Substitutions in a minibinder for a universal stress protein

The target was a universal stress protein from Chloroflexota.

Target sequence: MATVLFPITRESADEAVALAPELARHLRPGEDTVIVLQTECLHGLFTDVDEDAMEMESRRILEATERVADALRRQGLTVETVWECVQAPRRPVDPDTVQRLGADAVFVPRHGGLARLFEALALRRLRRHGIPILRPEPAPVPTPS

Starting binder: DPDELTIERLHRAVWAARREARRRGLSPEEIAQLAKVRESAEGITLSVGRREPRERRIRTLSEARAALQEALDE

The predicted pose of the binder on its target:
């Protein structure tokens, strides 16, 4: 039995839903567990930004997390969701969080553009801490007709 | 049932606690550590406490609110 951490953001949730079948191919339904992790950044509490707007954004993130969890459950996987808060933006997964949640590996989806640079830094940091990384293969690009 | 624990109701309770913590002057770090939520097939676990977080299985909204109040009163 393995536990795999699947970090998401609100912006990546639709892509994460699409990746659920691929993650299921690397895991064993009924045996392995996926932890869908989303984190909030409470930066606004430092700057007196509208708390109601922050709560609304937090709710949208929670809803996105549930969509990803449901997609994974439809693949037969055991799914937990974790909702926690960070003081500073930690878009790459923190190795301490991986250990605290009891994950054996991290599923890191591929991103394009500038997100690719931050992804590379996150992967380097995880590898330095000896954390196994699962990399999804990109969804097949439809052949142009 | 007004005491049924749902994720939406828990989310509101956590945000109410965060607002109160800010009103009491808790630091951003203290507010960030106030509560963490884990949902599994076995139920909802709430980790509360700013200095020594403790995990609790909660089954009702009243239990969630009591746990959050304890964390605020630390």
């Amino acid at each position: 039995m393995a536990t795999v951490l699947f970090p998401i953001t609100r912006e990546s949730a639709d892509e994460a839903v699409a990746l659920a079948p691929e993650l299921a191919r690397h895991l064993r339904p009924g045996e392995d567990t996926v932890i869908v992790l989303q984190t909030e950044c409470l930066h606004g509490l430092f700057t007196d930004v509208d708390e109601d707007a922050m709560e609304m954004e937090s709710r949208r993130i929670l809803e996105a997390t549930e969509r990803v969890a449901d997609a994974l459950r439809r693949q037969g996987l055991t799914v937990e969701t974790v909702w926690e808060c960070v003081q500073a933006p930690r878009r790459p997964v923190d190795p301490d969080t991986v250990q605290r949640l009891g994950a054996d590996a991290v599923f890191v989806p591929r991103h394009g553009g500038l997100a690719r640079l931050f992804e590379a830094l996150a992967l380097r940091r995880l590898r330095r801490h000896g954390i196994p990384i699962l990399r999804p293969e990109p969804a097949p690009v439809p052949t142009p007709s | 049932d007004p005491d049924e624990l749902t994720i939406e109701r828990l989310h509101r309770a956590v945000w109410a606690a965060r607002r109160e913590a800010r009103r009491r002057g808790l630091s951003p770090e203290e507010i960030a550590q106030l509560a963490k939520v884990r949902e599994s097939a076995e139920g909802i676990t709430l980790s509360v406490g700013r200095r020594e977080p403790r995990e609790r299985r909660i089954r009702t909204l009243s239990e969630a609110r009591a746990a959050l109040q304890e964390a605020l009163d630390e």

All structures and effects described here were computed, not measured by experiment.

The first candidate was S40A, on the binder's strand, where Ser40 rested against the target's Glu80. If it were made, binding would probably be severely compromised. No reliable bound arrangement emerged. The hydroxyl may matter, but that modest contact did not explain so large an effect.

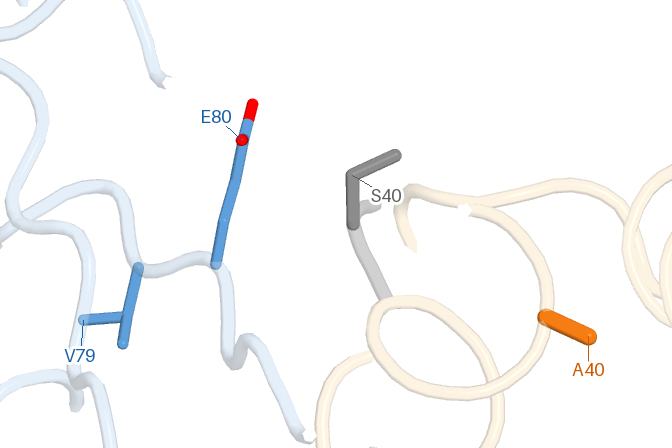
S40A beside the target's Val79 and Glu80, with the old side chain gray, the new one orange and target residues blue. Each close-up shows one of several predicted models, with close polar atoms joined by dashes; the text follows the consensus of the predictions, so the two can differ.

R22K changed an arginine in the binder's first helix that lay against the target's Glu51 and formed a salt bridge with it. The predicted consequence was much worse binding, with no convincing complex. Lysine keeps the charge, so arginine's reach or broader hydrogen-bonding tip may have mattered in this setting.

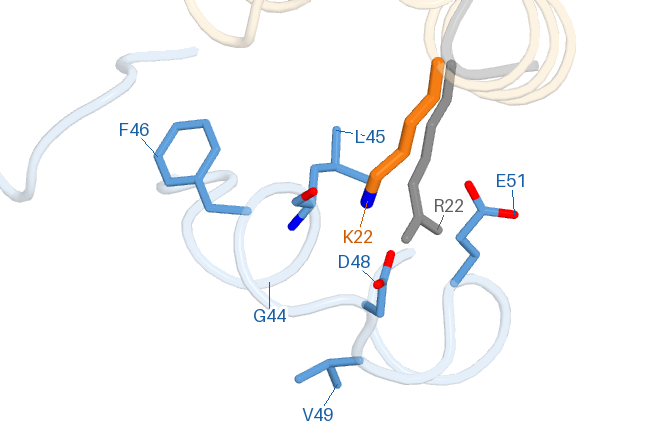
R22K with the target's Leu45, Phe46 and Glu51.

In the binder's second helix, P28L replaced a proline that touched the target's Phe46. The target was predicted to find this an essentially unchanged partner. Leucine reached the target's Leu42 and Gln87 as well as Phe46, but the wider contact brought no clear benefit, and proline stayed.

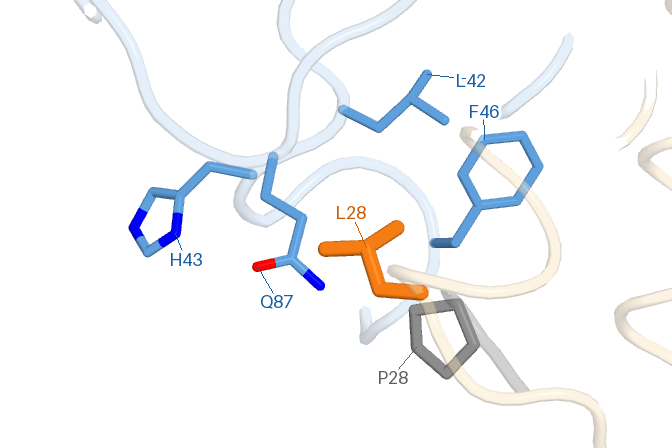
P28L with the target's Leu42, His43, Phe46 and Gln87.

Next came I7A+H11Q+W15Y+V37Y. In the first helix, Ile7 touched the target's Leu62, while His11 and Trp15 covered its helical stretch around Ser58, both hydrogen bonding to that serine. On the strand, Val37 paired with the target's Trp83. This variant's modelled grip was looser than before. Gln11 lost the target's Glu55 and Arg59, and Tyr15 lost Leu42 and the Ser58 hydrogen bond, though it made new bonds to Glu40 and the Met54 backbone. Thinner helix packing may have outweighed those gains.

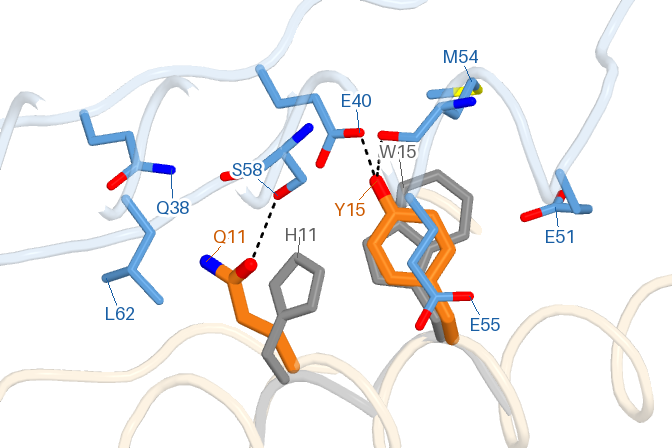
W15Y and H11Q with the target's Glu40, Met54, Glu55, Ser58 and Leu62.

R38G removed a strand side chain that bridged to the target's Glu80 and lay across Val82. Were it made, binding would probably suffer greatly. The model found no dependable pose. Glycine can supply neither contact, and its flexibility may also have unsettled the strand.

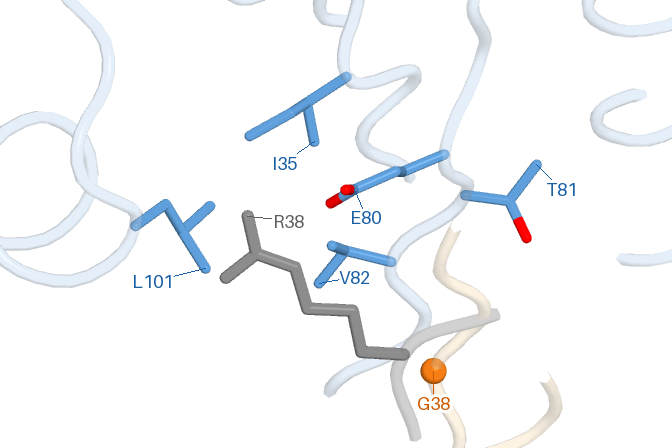
R38G with the target's Glu80, Thr81 and Val82.

E39D shortened a strand residue that made a backbone hydrogen bond with the target's Thr81 and sat near the like-charged Glu66. Predicted binding worsened sharply, and the binder had no well-defined placement. Aspartate retained the negative charge and is generally less suited to strands, a plausible combined cost.

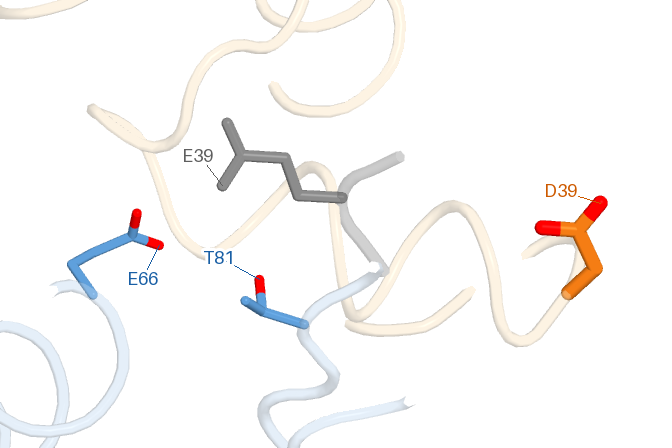
E39D with the target's Glu66 and Thr81.

H11W enlarged the binder's histidine that hydrogen bonded to the target's Ser58, amid Glu55, Arg59, Leu62 and Trp83. The target was expected to find this a far looser partner. No trustworthy complex formed, perhaps because the double ring was too large for so enclosed a site.

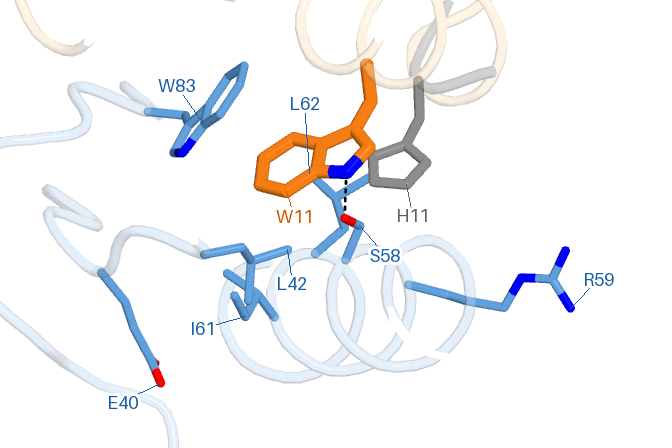
H11W with the target's Ser58, Arg59, Leu62 and Trp83.

E39R reversed the charge of the binder's glutamate that faced the target's Glu66 and paired with Thr81. The computed grip was tighter than before. Arg39 kept the backbone bond and formed a salt bridge with Glu66, while the binder's Trp15 gained contact with the target's Trp83. Turning repulsion into attraction was the likely reason, and this candidate became the working design.

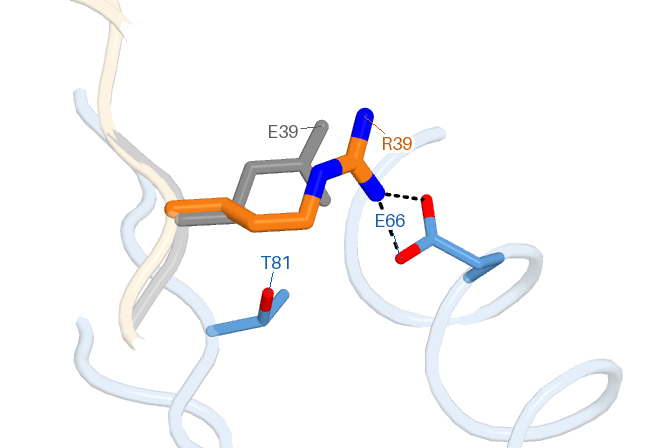
E39R with the target's Glu66 and Thr81.

V14E+R22L+P28K+I31V altered both binder helices. Val14 touched the target's Trp83, Pro28 and Ile31 met its Phe46, and Arg22 now held both Glu51 and the Leu45 backbone. Together, these substitutions would probably compromise binding badly. No credible pose remained. Placing charges against aromatic rings and removing a salt bridge could each have contributed.

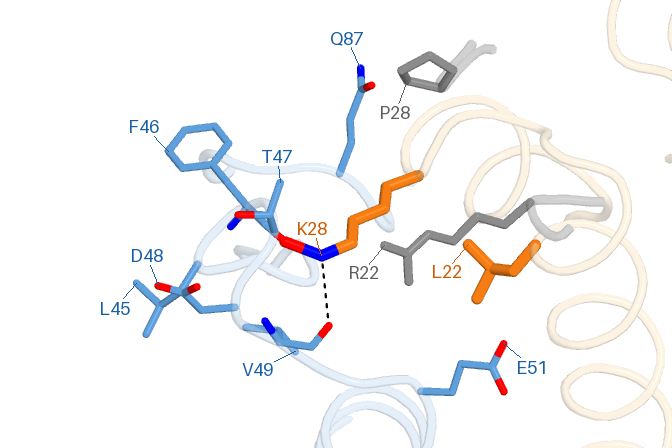
R22L and P28K with the target's Leu45, Phe46, Glu51 and Gln87.

In V14I+R19K+L26F+I31A, the binder gave up Val14 against the target's Trp83, Arg19 bridging Glu51, Asp52 and Glu55, and Leu26 and Ile31 near Phe46, the leucine only grazing it. Binding was predicted to worsen greatly. Lys19 touched the target's Met54 but kept only the Glu51 bridge, and the other new residues made no consistent contact. Both the acidic patch and the hydrophobic surfaces seemed less well served.

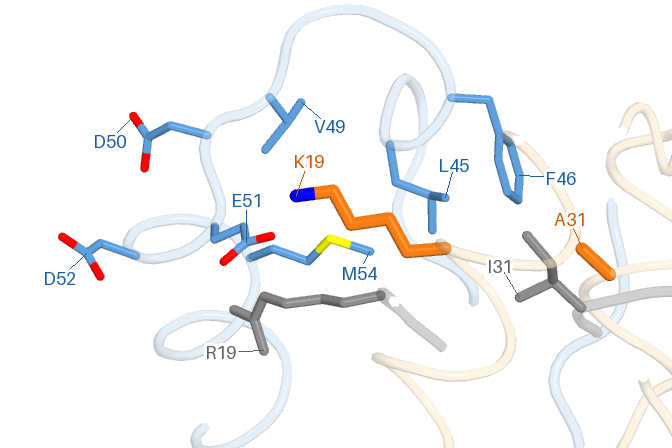
R19K and I31A with the target's Phe46, Glu51, Asp52 and Met54.

R19H+E29R+A32V+K36R also changed Arg19 at the target's acidic patch. The binder's Glu29 brushed the target's Gln87, Ala32 touched Cys85, and Lys36 lay on Glu84 near the positive Arg100. The result was a looser predicted partner. Val32 extended its packing and Arg36 bridged to the target's Glu84, but His19 offered hydrogen bonds where arginine had made salt bridges. That exchange may have cost more than the additions returned.

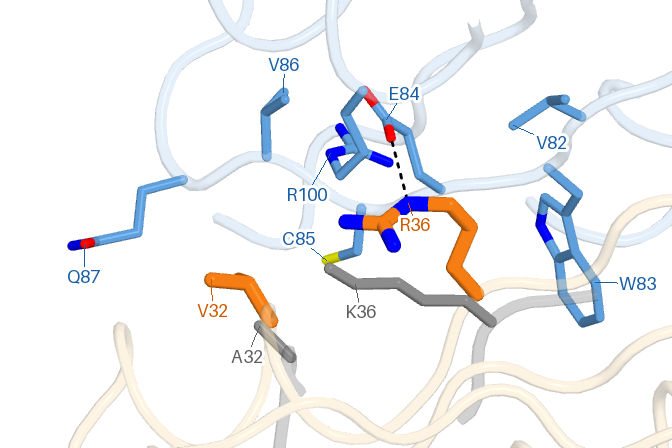
K36R and A32V with the target's Glu84, Cys85, Val86, Gln87 and Arg100.

The next candidate was I7L+R18K+K36R+R39I. The binder's Ile7 and Lys36 touched the target's Leu62 and Glu84, respectively, Arg18 bridged to Glu40 while resting on Leu42, and Arg39 bridged to Glu66. Its modelled grip was far looser than the working design's, with no settled pose. Isoleucine could not preserve the Glu66 bridge, though any of the substitutions may have shared responsibility.

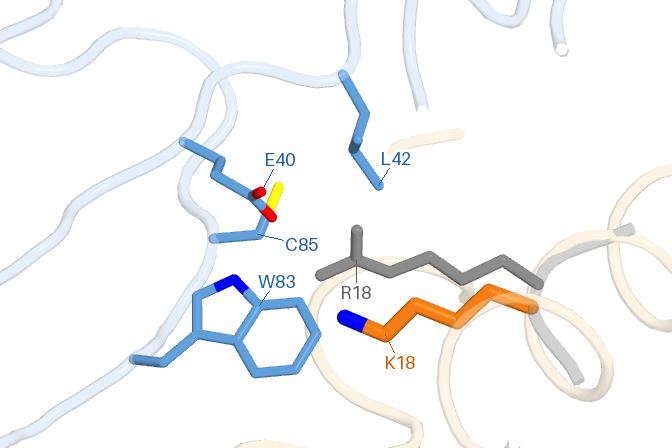
R18K with the target's Glu40, Leu42, Trp83 and Cys85.

I7M+R22E+P28E+R38S replaced the binder residues facing the target's Leu62, Glu51, Phe46 and Glu80, in that order. If it were made, binding would probably be heavily impaired. Met7 kept its contact, but Glu22 lost the target's Glu51 and Leu45 and lay on Phe46, while Glu28 and Ser38 only skimmed the surface. Trading arginines for acids and serine likely suited this acidic face poorly.

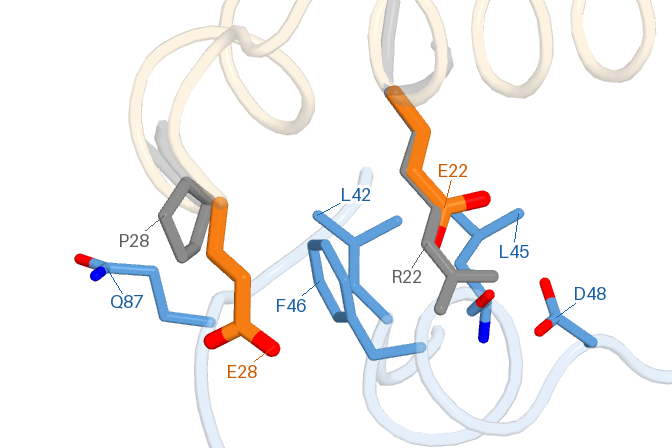
R22E and P28E with the target's Leu42, Leu45, Phe46 and Gln87.

V14Y put a ring where the first helix's valine met the target's Trp83. Predicted binding worsened. Tyr14 still touched Trp83, but the binder's Trp15 no longer did, its Ile31 left the target's Phe46, and its His11 lost a hydrogen bond to the target's Arg59 backbone. The extra bulk seems to have disturbed neighboring contacts.

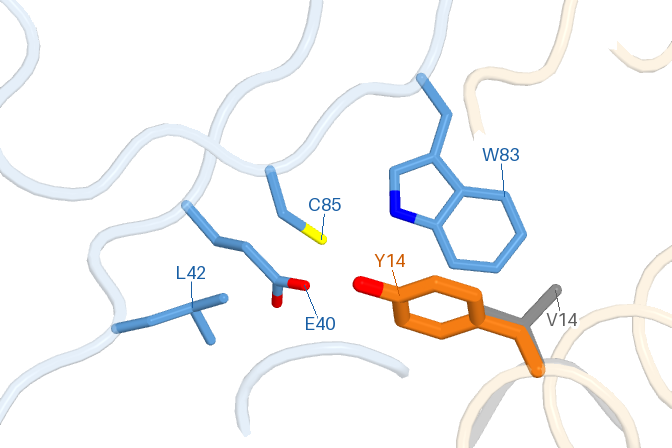
V14Y with the target's Glu40, Leu42, Trp83 and Cys85.

S27E changed a serine in the loop between the binder's helices, at the fringe of the target's Phe46. The target was predicted to hold this partner about as well as before. Glu27 made no lasting contact, suggesting that the position contributed little. The working design kept its serine.

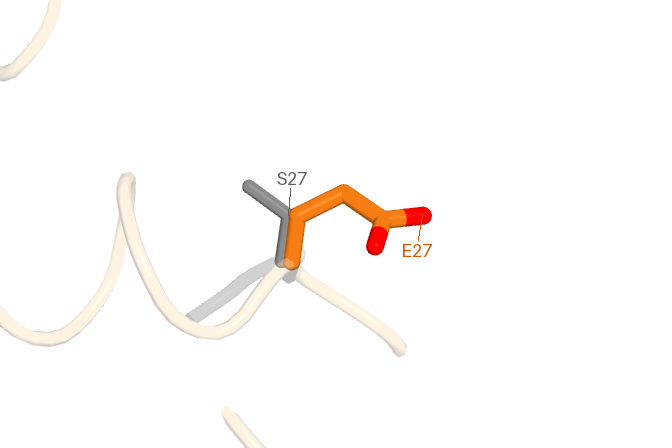
S27E, with no target residue close enough to be drawn.

W15H+R18K+L26M+R39S involved Trp15, spread across the target's Leu42, Met54, Glu55, Ser58 and Trp83. It also replaced the binder's arginines bridging Glu40 and Glu66, and the loop leucine near Phe46. The expected grip was much looser, and no reliable complex was found. A smaller ring and the loss of the Glu66 bridge were plausible causes, though neither was isolated.

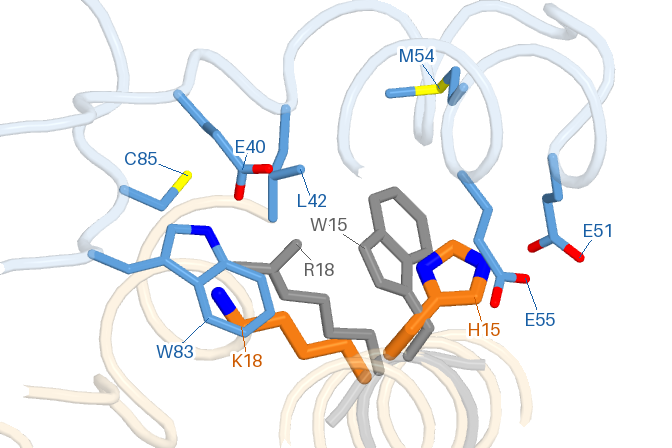
W15H and R18K with the target's Glu40, Leu42, Met54, Glu55 and Trp83.

E8F+R12D+R22K+P28L followed. In the working design, Glu8 had no stable target contact and Arg12 sat near the target's like-charged Arg59. The binder's Arg22 held Leu45 and Glu51, and its Pro28 touched Phe46 and Gln87. With these substitutions, binding would probably be improved, and the candidate became the working design.

Phe8 packed against the target's Arg59, Leu62 and Glu63, and Asp12 bridged to Arg59 despite lying near Glu55. Lys22 kept the arginine's partners, while Leu28 met the target's Leu42, His43 and Phe46. In the starting binder, R22K alone had been very damaging and P28L neutral. That pointed toward positions 8 and 12, but neither was tested alone, and the effect of Lys22 apparently depended on its surroundings.

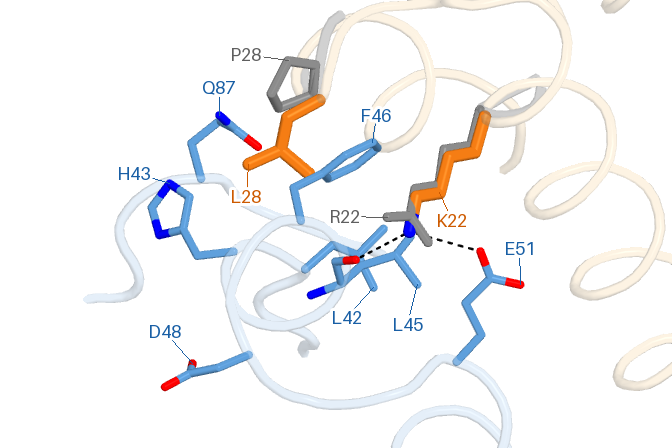
R22K and P28L with the target's Leu42, His43, Leu45, Phe46 and Glu51.

W15K exchanged the binder's tryptophan, with its broad packing and hydrogen bond to the target's Ser58, for a flexible charged chain. Binding was predicted to worsen greatly. Lys15 bridged to the target's Glu40 and touched Glu55, but lost Leu42, Met54, Ser58 and Trp83. A salt bridge apparently could not replace the large ring, consistent with the setbacks in candidates carrying tyrosine or histidine here.

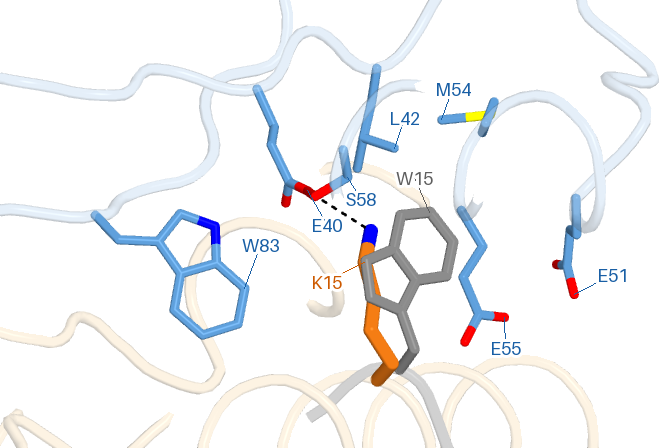
W15K with the target's Glu40, Leu42, Met54, Glu55, Ser58 and Trp83.

F8Y+R19Q+V37A+R38Q changed Phe8 against the target's Arg59, Leu62 and Glu63, Val37 against its Trp83, and the binder's arginines facing the Glu51 patch and Glu80. The target was expected to find this a far looser partner. No convincing pose emerged. Neutral glutamines cannot form the arginines' salt bridges, a likely cost that could not be separated from the other changes.

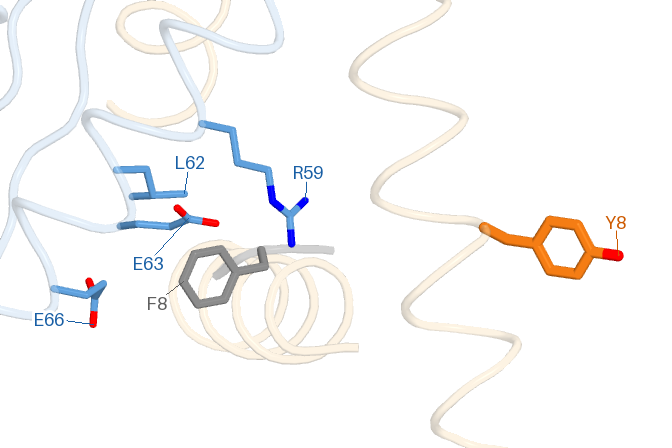
F8Y with the target's Arg59, Leu62, Glu63 and Glu66.

The best design overall carried E39R together with E8F+R12D+R22K+P28L. It had a confidently modelled interface and was predicted to bind far better than the starting binder.

Final binder: DPDELTIFRLHDAVWAARREAKRRGLSLEEIAQLAKVRRSAEGITLSVGRREPRERRIRTLSEARAALQEALDE

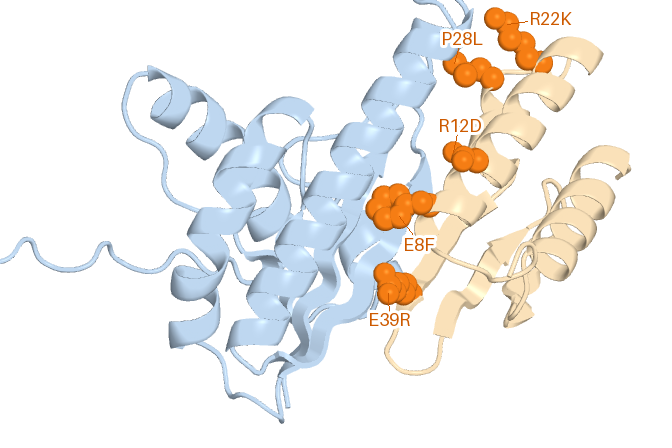
The final complex, with the target pale blue, the binder pale orange and side chains that differ from the start as orange spheres.

For this target, the predictions favored a close-fitting first helix: histidine at binder position 11, compact valine at 14 and tryptophan at 15, together covering the target's Ser58, Trp83 and their neighbors. They also favored a binder strand paired through its backbone with the target's Thr81 and Trp83, with Arg38 facing Glu80, Arg39 facing Glu66 and Ser40 retained.

Positive side chains at binder positions 18, 19 and 22 matched the target's Glu40 and its acidic patch of Glu51, Asp52 and Glu55. Around the target's Arg59, the best design used phenylalanine at 8 and aspartate at 12, while hydrophobic residues at 28 and 31 covered Phe46. These choices rested mostly on combined substitutions, so their individual worth was less certain.

The predictions argued against extra bulk at 11 or 14, a smaller side chain at 15, an acid at 39 and stripping away the positive charges that met the target's acids. Even conservative substitutions could be costly, and added contacts alone did not ensure better predicted binding.